# Fitting a nanobody to FlhC

How does one binder cover a greasy patch and a polar, positively charged one side by side? That is the problem posed by this site on FlhC, a flagellar transcriptional regulator from Trinickia. Helices rich in nonpolar side chains sit beside a strand carrying arginine and lysine, with cysteine-bearing loops nearby. All structures and binding changes here are computed from modelled interfaces, not measured.

Target sequence: MKPSAANAAKKSVAEDAQQVLRAIELIELGARMQVLETELTLPRERMIRLYHELKGKAPPRGLLPSSADWYMTWLANIHSSLFYNAYLFMRHDAGETHLDALTKAYRVYVEHCRTAGAERLLDLTRAWTLVRFFGADIVQMAPCSRCRGKFVAYKYDLCDGMVCGACCPPPRAGKTSKAAAARAAETPEIA

Starting nanobody: QVQLVESGGGLVQAGGSLRLACIASGRNVFLMSTAWFRQAPGKEREFVAAILFFINVTYYGESVKGRFTISRDNAKNTVYLQMNRLKPEDTAVYFCAARHFTIDYVDKPEQYGFWGQGTQVTVSS

This is the structural model for those sequences.
């Protein structure tokens, strides 16, 4: 067995156990392997075994979101704005670490969707990727000109006159389409 | 569009209690953070209390801390302000205010886009 140089260093039993517990939590929340590999120091093969133990199947394959465009679509923007405001609260007001803030904010988001009867559009991997887009200065929180609430926008958008998705439904939903109006009435916007 | 309606104001003797309600109607009202402000004649608007969106974290102005309690009933889309041990200095028009998502700068009136019409609270000695 040839562990990496970092894995061959002295290991704390307590630190290793904490990493395993964190991996369990992330897997149960639906994290993809890329999240685990980025956030944890456990060997990849150990994380794959743990995934099999917990889910009974191989970790899902798939690409991470590569652009911020999805987060700008109407319902995704509402869900992303809700999640990220909760994340900011956990990071700054509650003083949580990045990973604790991520998981706590995501749990709050999921519970709100459940309580509101809304479909969860944001999976954990998308929530995690959004935090990375903020860290890379690709997106910002912009003030809504109607409600003054802060929502997810591109970093270099001009903020004057911007309206959040909660205040401004898509043009077709507000104008004519019976199907668009039915979707808006049947699917609560996160609430 | 979102509408906020305050109720529960009135005349009360010093030391008494009142409960204000802010009832929200419209789209996506479950996404709102809500605050109470008050304004006495000839004075600037003063922050009273706020409750954060879906997290039951509350903030209070220093002059009301320990006497007032803000709470939320999500089933009724209503935010309450319980005002105990009222003083003549609490006499003011009380306004509820709201915005979507947002949790920072809770005490700044310019950070809120939705406002109610206000309800008068008068505390007599």
């Amino acid at each position: 067995m040839k562990p990496s140089a970092a894995n061959a260093a002295k290991k704390s039993v307590a630190e290793d156990a904490q990493q395993v517990l964190r991996a369990i939590e992330l897997i149960e929340l639906g994290a993809r392997m890329q999240v685990l590999e980025t956030e944890l120091t456990l060997p990849r093969e150990r994380m794959i075994r743990l995934y099999h133990e917990l889910k009974g199947k191989a970790p899902p394959r798939g690409l991470l979101p590569s652009s911020a465009d999805w987060y700008m679509t109407w319902l995704a923007n509402i869900h992303s704005s809700l999640f990220y405001n909760a994340y900011l609260f956990m990071r700054h007001d509650a003083g949580e670490t990045h990973l604790d803030a991520l998981t706590k904010a995501y749990r709050v988001y999921v519970e709100h969707c459940r309580t509101a009867g809304a479909e969860r559009l944001l999976d954990l991997t998308r929530a995690w990727t959004l935090v990375r887009f903020f860290g890379a200065d690709i997106v910002q929180m912009a003030p809504c000109s109607r409600c003054r609430g802060k929502f997810v926008a591109y970093k270099y958008d001009l903020c004057d006159g911007m309206v959040c998705g909660a205040c401004c439904p898509p043009p077709r939903a507000g104008k004519t389409s019976k199907a668009a109006a039915a979707r808006a009435a049947e699917t609560p916007e996160i609430a | 569009q979102v509408q906020l309606v305050e109720s529960g104001g009135g005349l009360v003797q010093a030391g008494g209690s009142l409960r204000l309600a802010c009832i929200a109607s419209g789209r996506n009202v479950f996404l709102m953070s809500t605050a109470w402000f008050r304004q006495a004649p000839g004075k600037e608007r003063e922050f009273v209390a706020a409750i954060l969106f879906f997290i039951n974290v509350t903030y209070y102005g220093e002059s009301v801390k320990g006497r007032f309690t803000i709470s939320r009933d999500n089933a009724k889309n209503t935010v309450y302000l319980q005002m105990n041990r009222l003083k003549p200095e609490d006499t003011a028009v009380y306004f509820c205010a709201a915005r979507h998502f947002t949790i920072d700068y809770v005490d700044k009136p310019e950070q809120y886009g939705f406002w109610g019409q206000g309800t008068q609270v008068t505390v007599s000695s």

Residues are numbered sequentially along each chain, not by an antibody scheme. At the start, the nanobody's CDR1 loop reaches toward the target's tail, CDR2 lies on the helices, and CDR3 spans helices and strand. Each round makes substitutions in the template, the best nanobody so far.

Round 1. Problem: Does changing Gln111 to Arg in CDR3 hurt or help binding? Solution: It hurts, the model predicts. Glutamine hydrogen-bonds to the target's Lys150, whereas arginine puts a positive charge beside that positive lysine, so repulsion is a likely cause. The binder also loses its salt bridge from Arg27 to the target's Glu189 and its hydrogen bond from Tyr59 to the target's Asp93. The template stays.

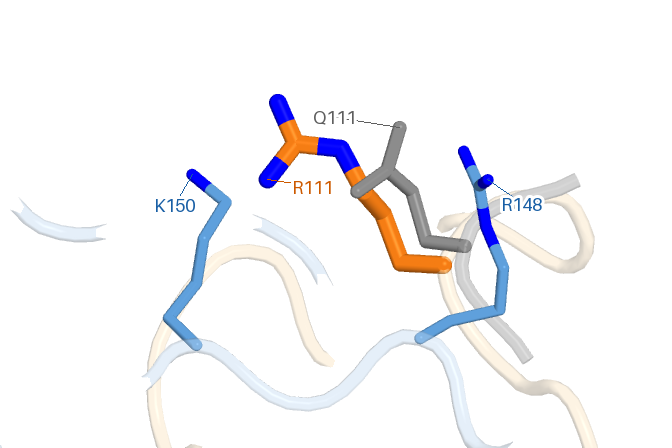
Gln111 to Arg near the target's Arg148 and Lys150, with the old side chain gray, the new one orange and target residues blue. Only one of the repeated predictions is pictured each time, with dashes for its possible hydrogen bonds; the text follows the consensus of the predictions, so the two can differ.

Round 2. Problem: True or false: Arg99 to Glu with His100 to Phe, both in CDR3, strengthens binding? Solution: False; predicted binding is far weaker. In the template, Arg99 grazes the target's strand around Arg148, and His100 rests on the target's Cys147, Ala166 and Cys167. The variant cannot be placed reliably, so there are no new contacts to read, and neither substitution can be singled out. Both are dropped.

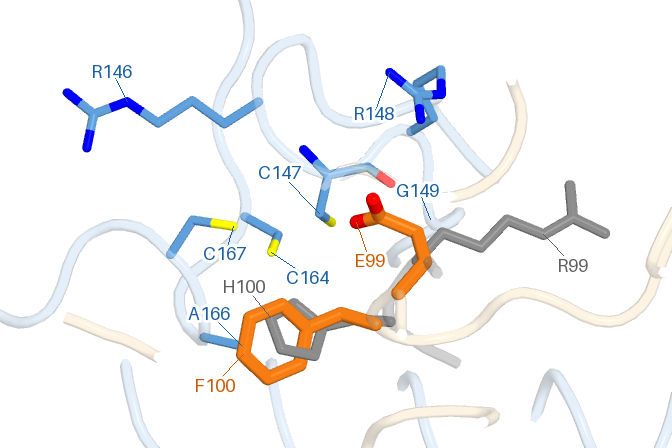
Arg99 to Glu and His100 to Phe, with target residues including Cys147, Arg148, Ala166 and Cys167.

Round 3. Problem: Is Leu31 to Val in CDR1, with Glu110 to Tyr and Phe114 to Glu in CDR3, affinity-enhancing, affinity-reducing or neutral? Solution: Strongly affinity-reducing, by prediction. Leu31 lies against the target's Ile190, Glu110 brushes its Arg148, and Phe114 covers its Cys147. No convincing complex forms after the changes. Putting a charge where a ring covers cysteine could be costly, but this round cannot separate the substitutions. The template stands.

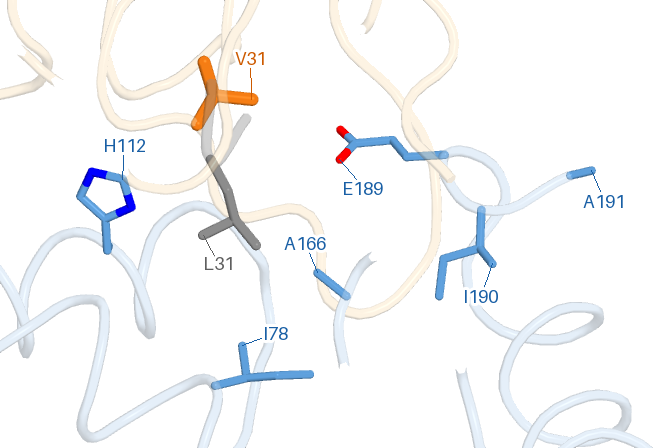
Leu31 to Val, with target residues including Ile78, His112 and Ile190.

Round 4. Problem: Do Phe30 to Ile and Leu31 to Val in CDR1, with Glu110 to Tyr, hurt or help? Solution: Neither; predicted binding is about the same. Position 30 moves from the target's Ala191 to its Ala116, and position 31 leaves Ile190 to skim the target's His112. Tyr110 stays at the fringe of the target's Arg148. Since Val31 and Tyr110 are tolerated here, Glu114 becomes the main suspect for round 3. Nothing is carried forward.

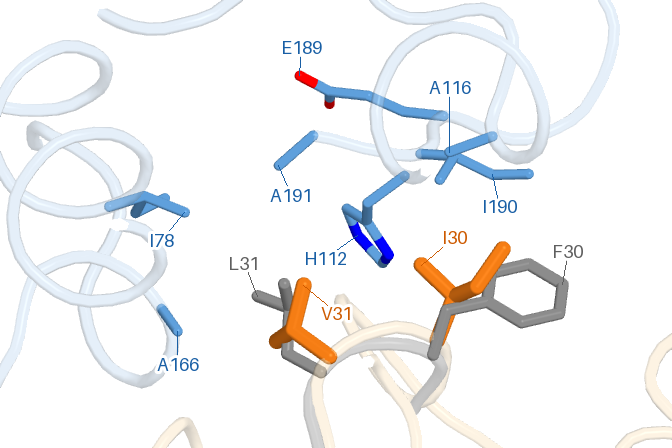
Phe30 to Ile and Leu31 to Val, with target residues including His112, Ala116, Ile190 and Ala191.

Round 5. Problem: True or false: Phe30 to Tyr, Leu31 to Met and, in CDR3, Thr102 to Ile strengthen binding? Solution: False; computed binding drops sharply. Tyr30 and Met31 trade the target's tail for its helices, at His112 and Ala116 and at Ile78 and Leu82 respectively. Ile102 lacks threonine's hydroxyl and meets the target's Asn85, giving up a hydrogen bond to the Lys150 backbone. The binder's Phe101 also slips off the target's Ile78 and Phe151. A disturbed CDR3 may be the cost, and the set is discarded.

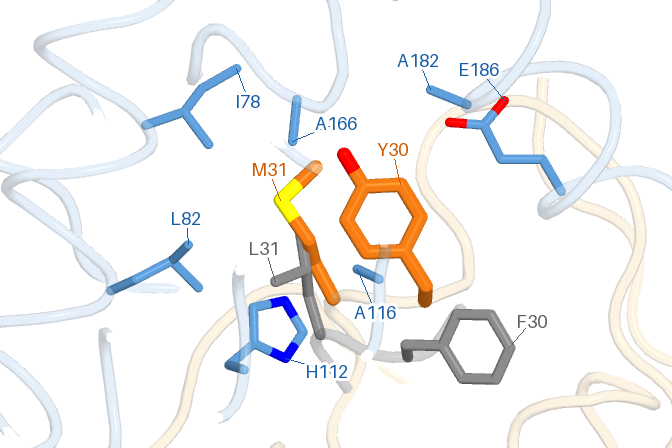
Phe30 to Tyr and Leu31 to Met, with target residues including Ile78, Leu82, His112 and Ala116.

Round 6. Problem: How would you classify Leu31 to His with Phe101 to His and Thr102 to Asp? Solution: Affinity-reducing, by a wide predicted margin. The template's Phe101 nestles among the target's Ile78, Ser81, Leu82, Phe151, Cys164 and Ala166, while Thr102 holds the strand. The variant finds no dependable pose. A more polar ring plausibly suits that mostly nonpolar hollow poorly, though the other substitutions may contribute. None is kept.

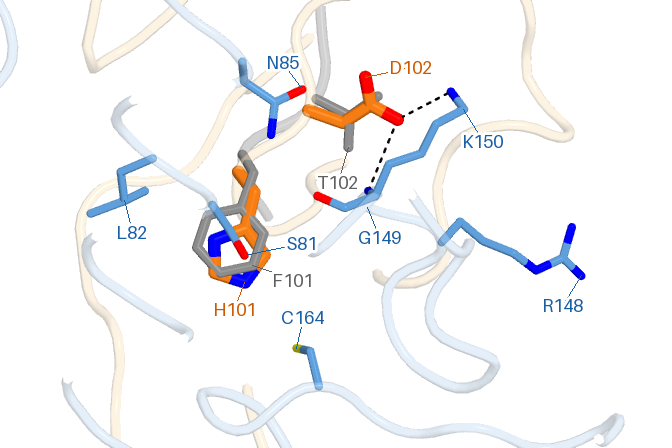
Phe101 to His and Thr102 to Asp, with target residues including Ser81, Leu82, Lys150 and Cys164.

Round 7. Problem: Does Ile103 to Val in CDR3 hurt or help? Solution: It helps predicted binding. Isoleucine touches the target's Phe89; valine, one carbon smaller, keeps that contact and adds the target's Asn85. The shorter side chain may let the loop settle closer to the helix. The gain comes despite losing the salt bridge between the binder's Arg27 and the target's Glu189. This variant becomes the template.

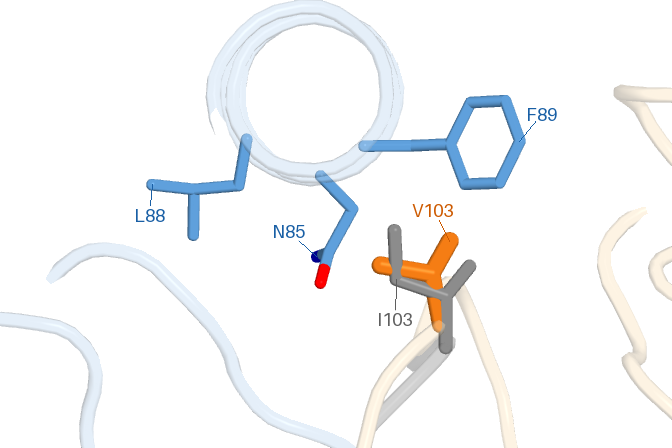
Ile103 to Val beside the target's Asn85, Leu88 and Phe89.

Round 8. Problem: True or false: Leu52 to Asn in CDR2 with Tyr112 to Ser in CDR3 strengthens binding? Solution: False; binding is expected to be much weaker. Leu52 leans on the target's Phe89, and the binder's Tyr112 only grazes the target's Cys147 and Arg148. With both changed, the model cannot settle on a complex. Asparagine may be a poor partner for phenylalanine, or serine may leave CDR3 unsupported. The template is unchanged.

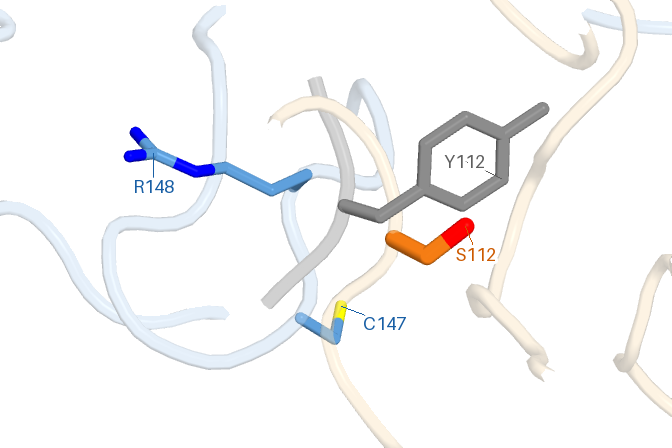
Tyr112 to Ser near the target's Cys147 and Arg148.

Round 9. Problem: Is Thr102 to Gly with Phe114 to Leu affinity-enhancing, affinity-reducing or neutral? Solution: Affinity-enhancing, in the model. Glycine gives up threonine's hold on the target's Lys150 and lightly touches its Asn85, while leucine keeps a nonpolar cover on its Cys147. The binder's Leu31, Phe53 and Arg99 gain contacts with the target's Leu82, Asn85 and Cys147 respectively, although a few others lapse. Less bulk may let CDR3 reseat, but neither substitution earns the credit alone. Both join the template.

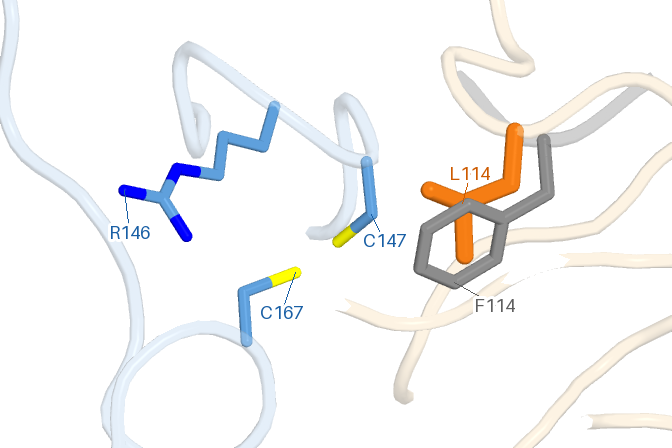
Phe114 to Leu beside the target's Arg146, Cys147 and Cys167.

Round 10. Problem: Does Glu110 to Asp with Tyr112 to Arg hurt or help? Solution: It hurts predicted binding badly. Both original residues lie at the edge of the target's Arg148. Asp110 now forms a salt bridge with it, but Arg112 brings a like charge close. Backbone hydrogen bonds from the binder's Gly113 to the target's Cys147 and from Phe30 to the target's His112 disappear. Repulsion and these losses seem to outweigh the new bridge, and the pair is dropped.

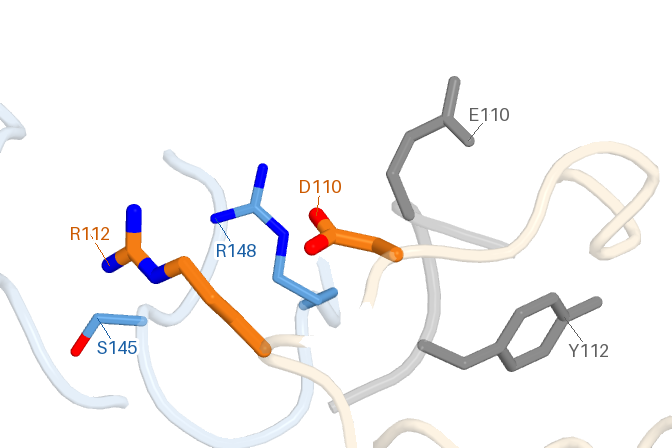
Glu110 to Asp and Tyr112 to Arg near the target's Ser145 and Arg148, with the old binder laid onto the new pose.

Round 11. Problem: True or false: Phe30 to Ile, Phe53 to Ile in CDR2 and Phe101 to Thr strengthen binding? Solution: False; the prediction is far worse. In the template, Phe30 meets the target's His112 and Ala116, Phe53 covers its Leu82 and Asn85, and Phe101 fills the hollow. Without these rings, no trustworthy pose emerges. Ile30 was tolerated in round 4, so suspicion falls more on the other two. The template stays.

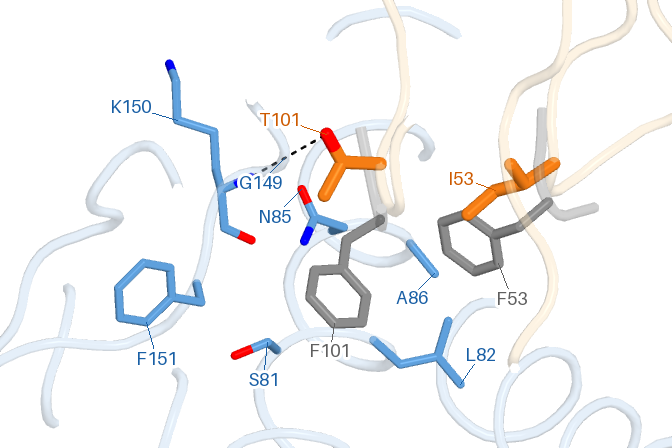
Phe53 to Ile and Phe101 to Thr, with target residues including Ser81, Leu82, Asn85 and Phe151.

Round 12. Problem: How would you classify Leu31 to Tyr with Phe101 to Tyr and, in CDR3, Gly113 to Trp? Solution: Heavily affinity-reducing, as computed. Leu31 and Phe101 both sit against the target's Ile78 and Leu82, and Gly113 pairs backbone to backbone with its Cys147. Every substitution adds bulk, and the variant's placement is too uncertain to read. Crowding is plausible, but its source is unresolved. All are left behind.

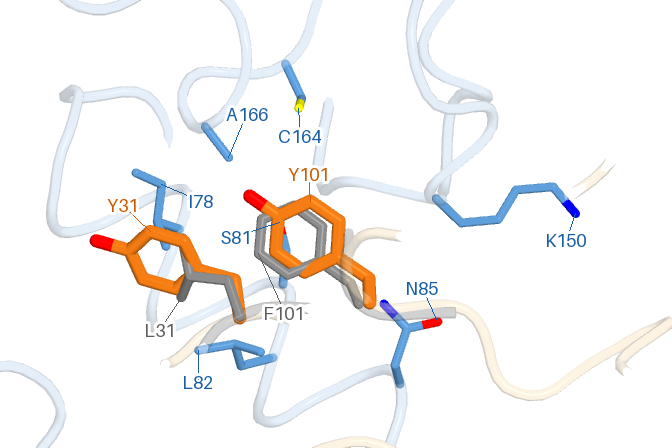
Leu31 to Tyr and Phe101 to Tyr, with target residues including Ile78, Ser81, Leu82 and Asn85.

Round 13. Problem: Do Arg27 to Tyr and Phe30 to Gly in CDR1, with Phe54 to Ile in CDR2, hurt or help? Solution: They help, according to the model. Arg27 has no lasting partner in this template, whereas tyrosine reaches the target's Cys167. Gly30 retains only a faint touch on the target's His112. Position 54 shifts from the target's Ala86 and Phe89 to its Leu82 and His112, keeping Val108. The binder's Phe53 and Ile55 take up Ala86, and Ile55 also meets Phe89. CDR2 appears to fit the helices better, though credit stays with the set, which becomes the template.

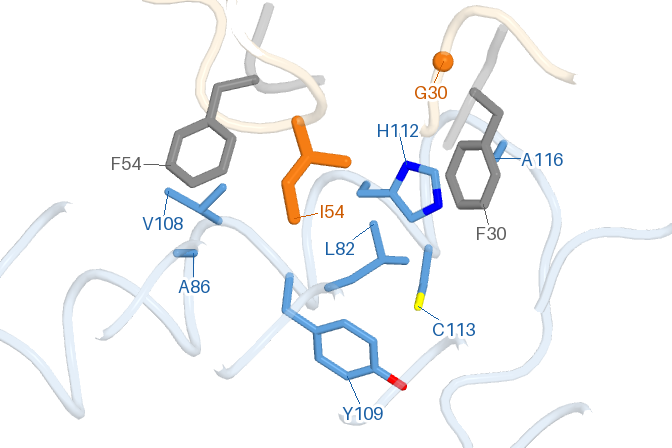
Phe30 to Gly and Phe54 to Ile, with target residues including Leu82, Ala86, Val108 and His112.

Round 14. Problem: True or false: Arg99 to Trp strengthens binding? Solution: False; modelled binding falls steeply. Arg99 now runs along the target's Cys147, Arg148 and Gly149 and hydrogen-bonds to the Arg148 backbone. Tryptophan keeps Cys147 and Gly149 but loses that bond, and the binder's Tyr27 and Phe53 let go of the target's Cys167 and Ala86. A flexible hydrogen-bond donor seems to suit this strand better than a rigid ring. Arginine stays.

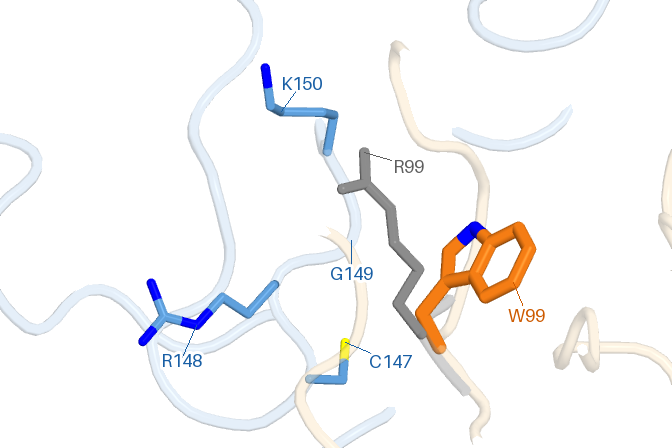
Arg99 to Trp beside the target's Cys147, Arg148, Gly149 and Lys150.

Round 15. Problem: Is Phe101 to Asp affinity-enhancing, affinity-reducing or neutral? Solution: Severely affinity-reducing, by prediction. The ring lies on the target's Ser81, Leu82 and Asn85, and aspartate leaves the model without a credible complex. This substitution stands alone, so the loss belongs to position 101. With the His, Thr and Tyr variants, it suggests a need for a fully nonpolar side chain of about phenylalanine's size. Phenylalanine is retained.

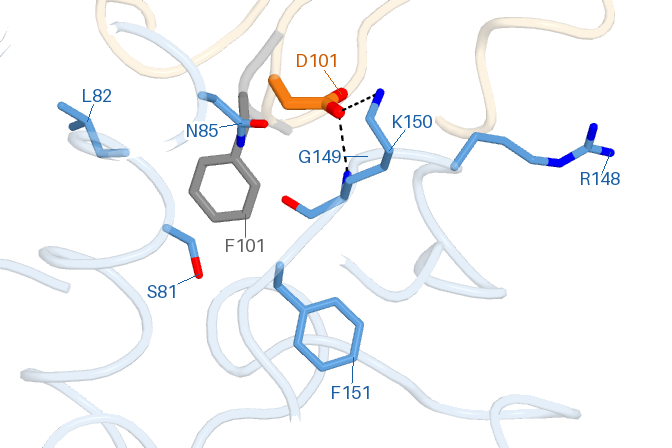
Phe101 to Asp, with target residues including Ser81, Leu82, Asn85 and Phe151.

Round 16. Problem: Does Ile54 to Phe with Ile55 to Pro in CDR2 hurt or help? Solution: It hurts predicted binding greatly. Phe54 swings from the target's Leu82 and His112 back to its Ala86 and Phe89, which Ile55 had covered, and Pro55 holds nothing steadily. The binder's His100 also loses the target's Cys164 and Cys167. Earlier templates carried Phe54, so proline's constrained backbone is the likelier culprit, though it is not tested alone. Both are rejected.

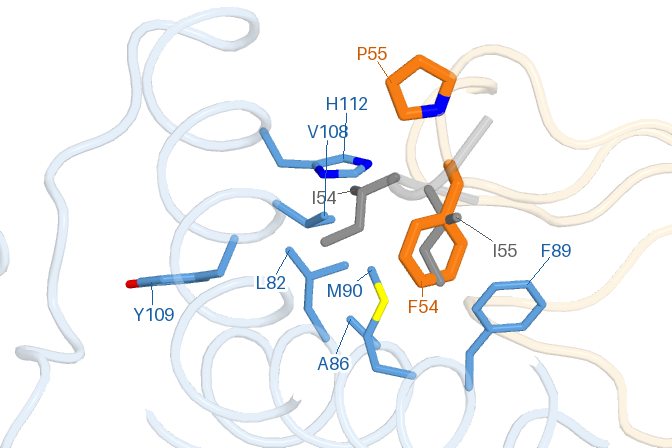
Ile54 to Phe and Ile55 to Pro, with target residues including Leu82, Ala86, Phe89 and Val108.

The best design is the round 13 template, predicted to bind far better than the start, with a confidently modelled interface. It carries Arg27 to Tyr, Phe30 to Gly, Phe54 to Ile, Thr102 to Gly, Ile103 to Val and Phe114 to Leu.

Final nanobody: QVQLVESGGGLVQAGGSLRLACIASGYNVGLMSTAWFRQAPGKEREFVAAILFIINVTYYGESVKGRFTISRDNAKNTVYLQMNRLKPEDTAVYFCAARHFGVDYVDKPEQYGLWGQGTQVTVSS

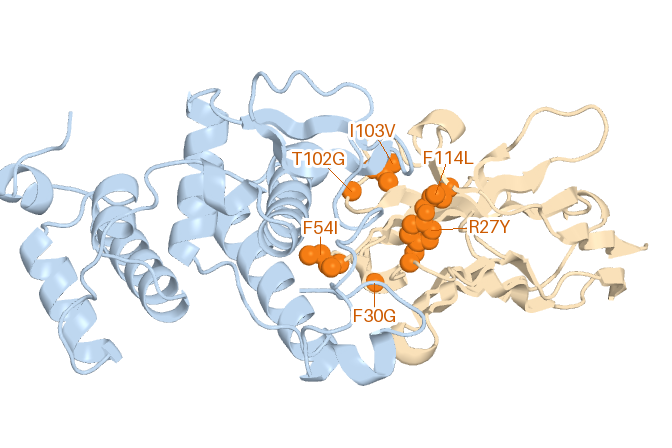
The final complex, with the target pale blue, the binder pale orange and side chains that differ from the start as orange spheres.

So what does FlhC want? On its helices, the predictions favor nonpolar cover for Leu82, Ala86, Phe89 and Val108, supplied by the binder's Leu52, Phe53, Ile54, Ile55 and Val57, with Phe101 alongside. Smaller residues at binder positions 102 and 103 appear to suit the approach to the target's Asn85.

Along the strand and cysteine loops, they favor hydrogen bonds to the target's backbone, from Arg99 to Arg148 and from Gly113 to Cys147. The binder's His100, Leu114 and Tyr27 cover the cysteines, and its Asp104 pairs with the target's Lys150.

The predictions argue against new positive charge at binder positions 111 and 112, near the target's Lys150 and Arg148, against tryptophan at 99, and against polar replacements for Phe101. More tentatively, since these came with other substitutions, avoid a charge at 114 and proline at 55.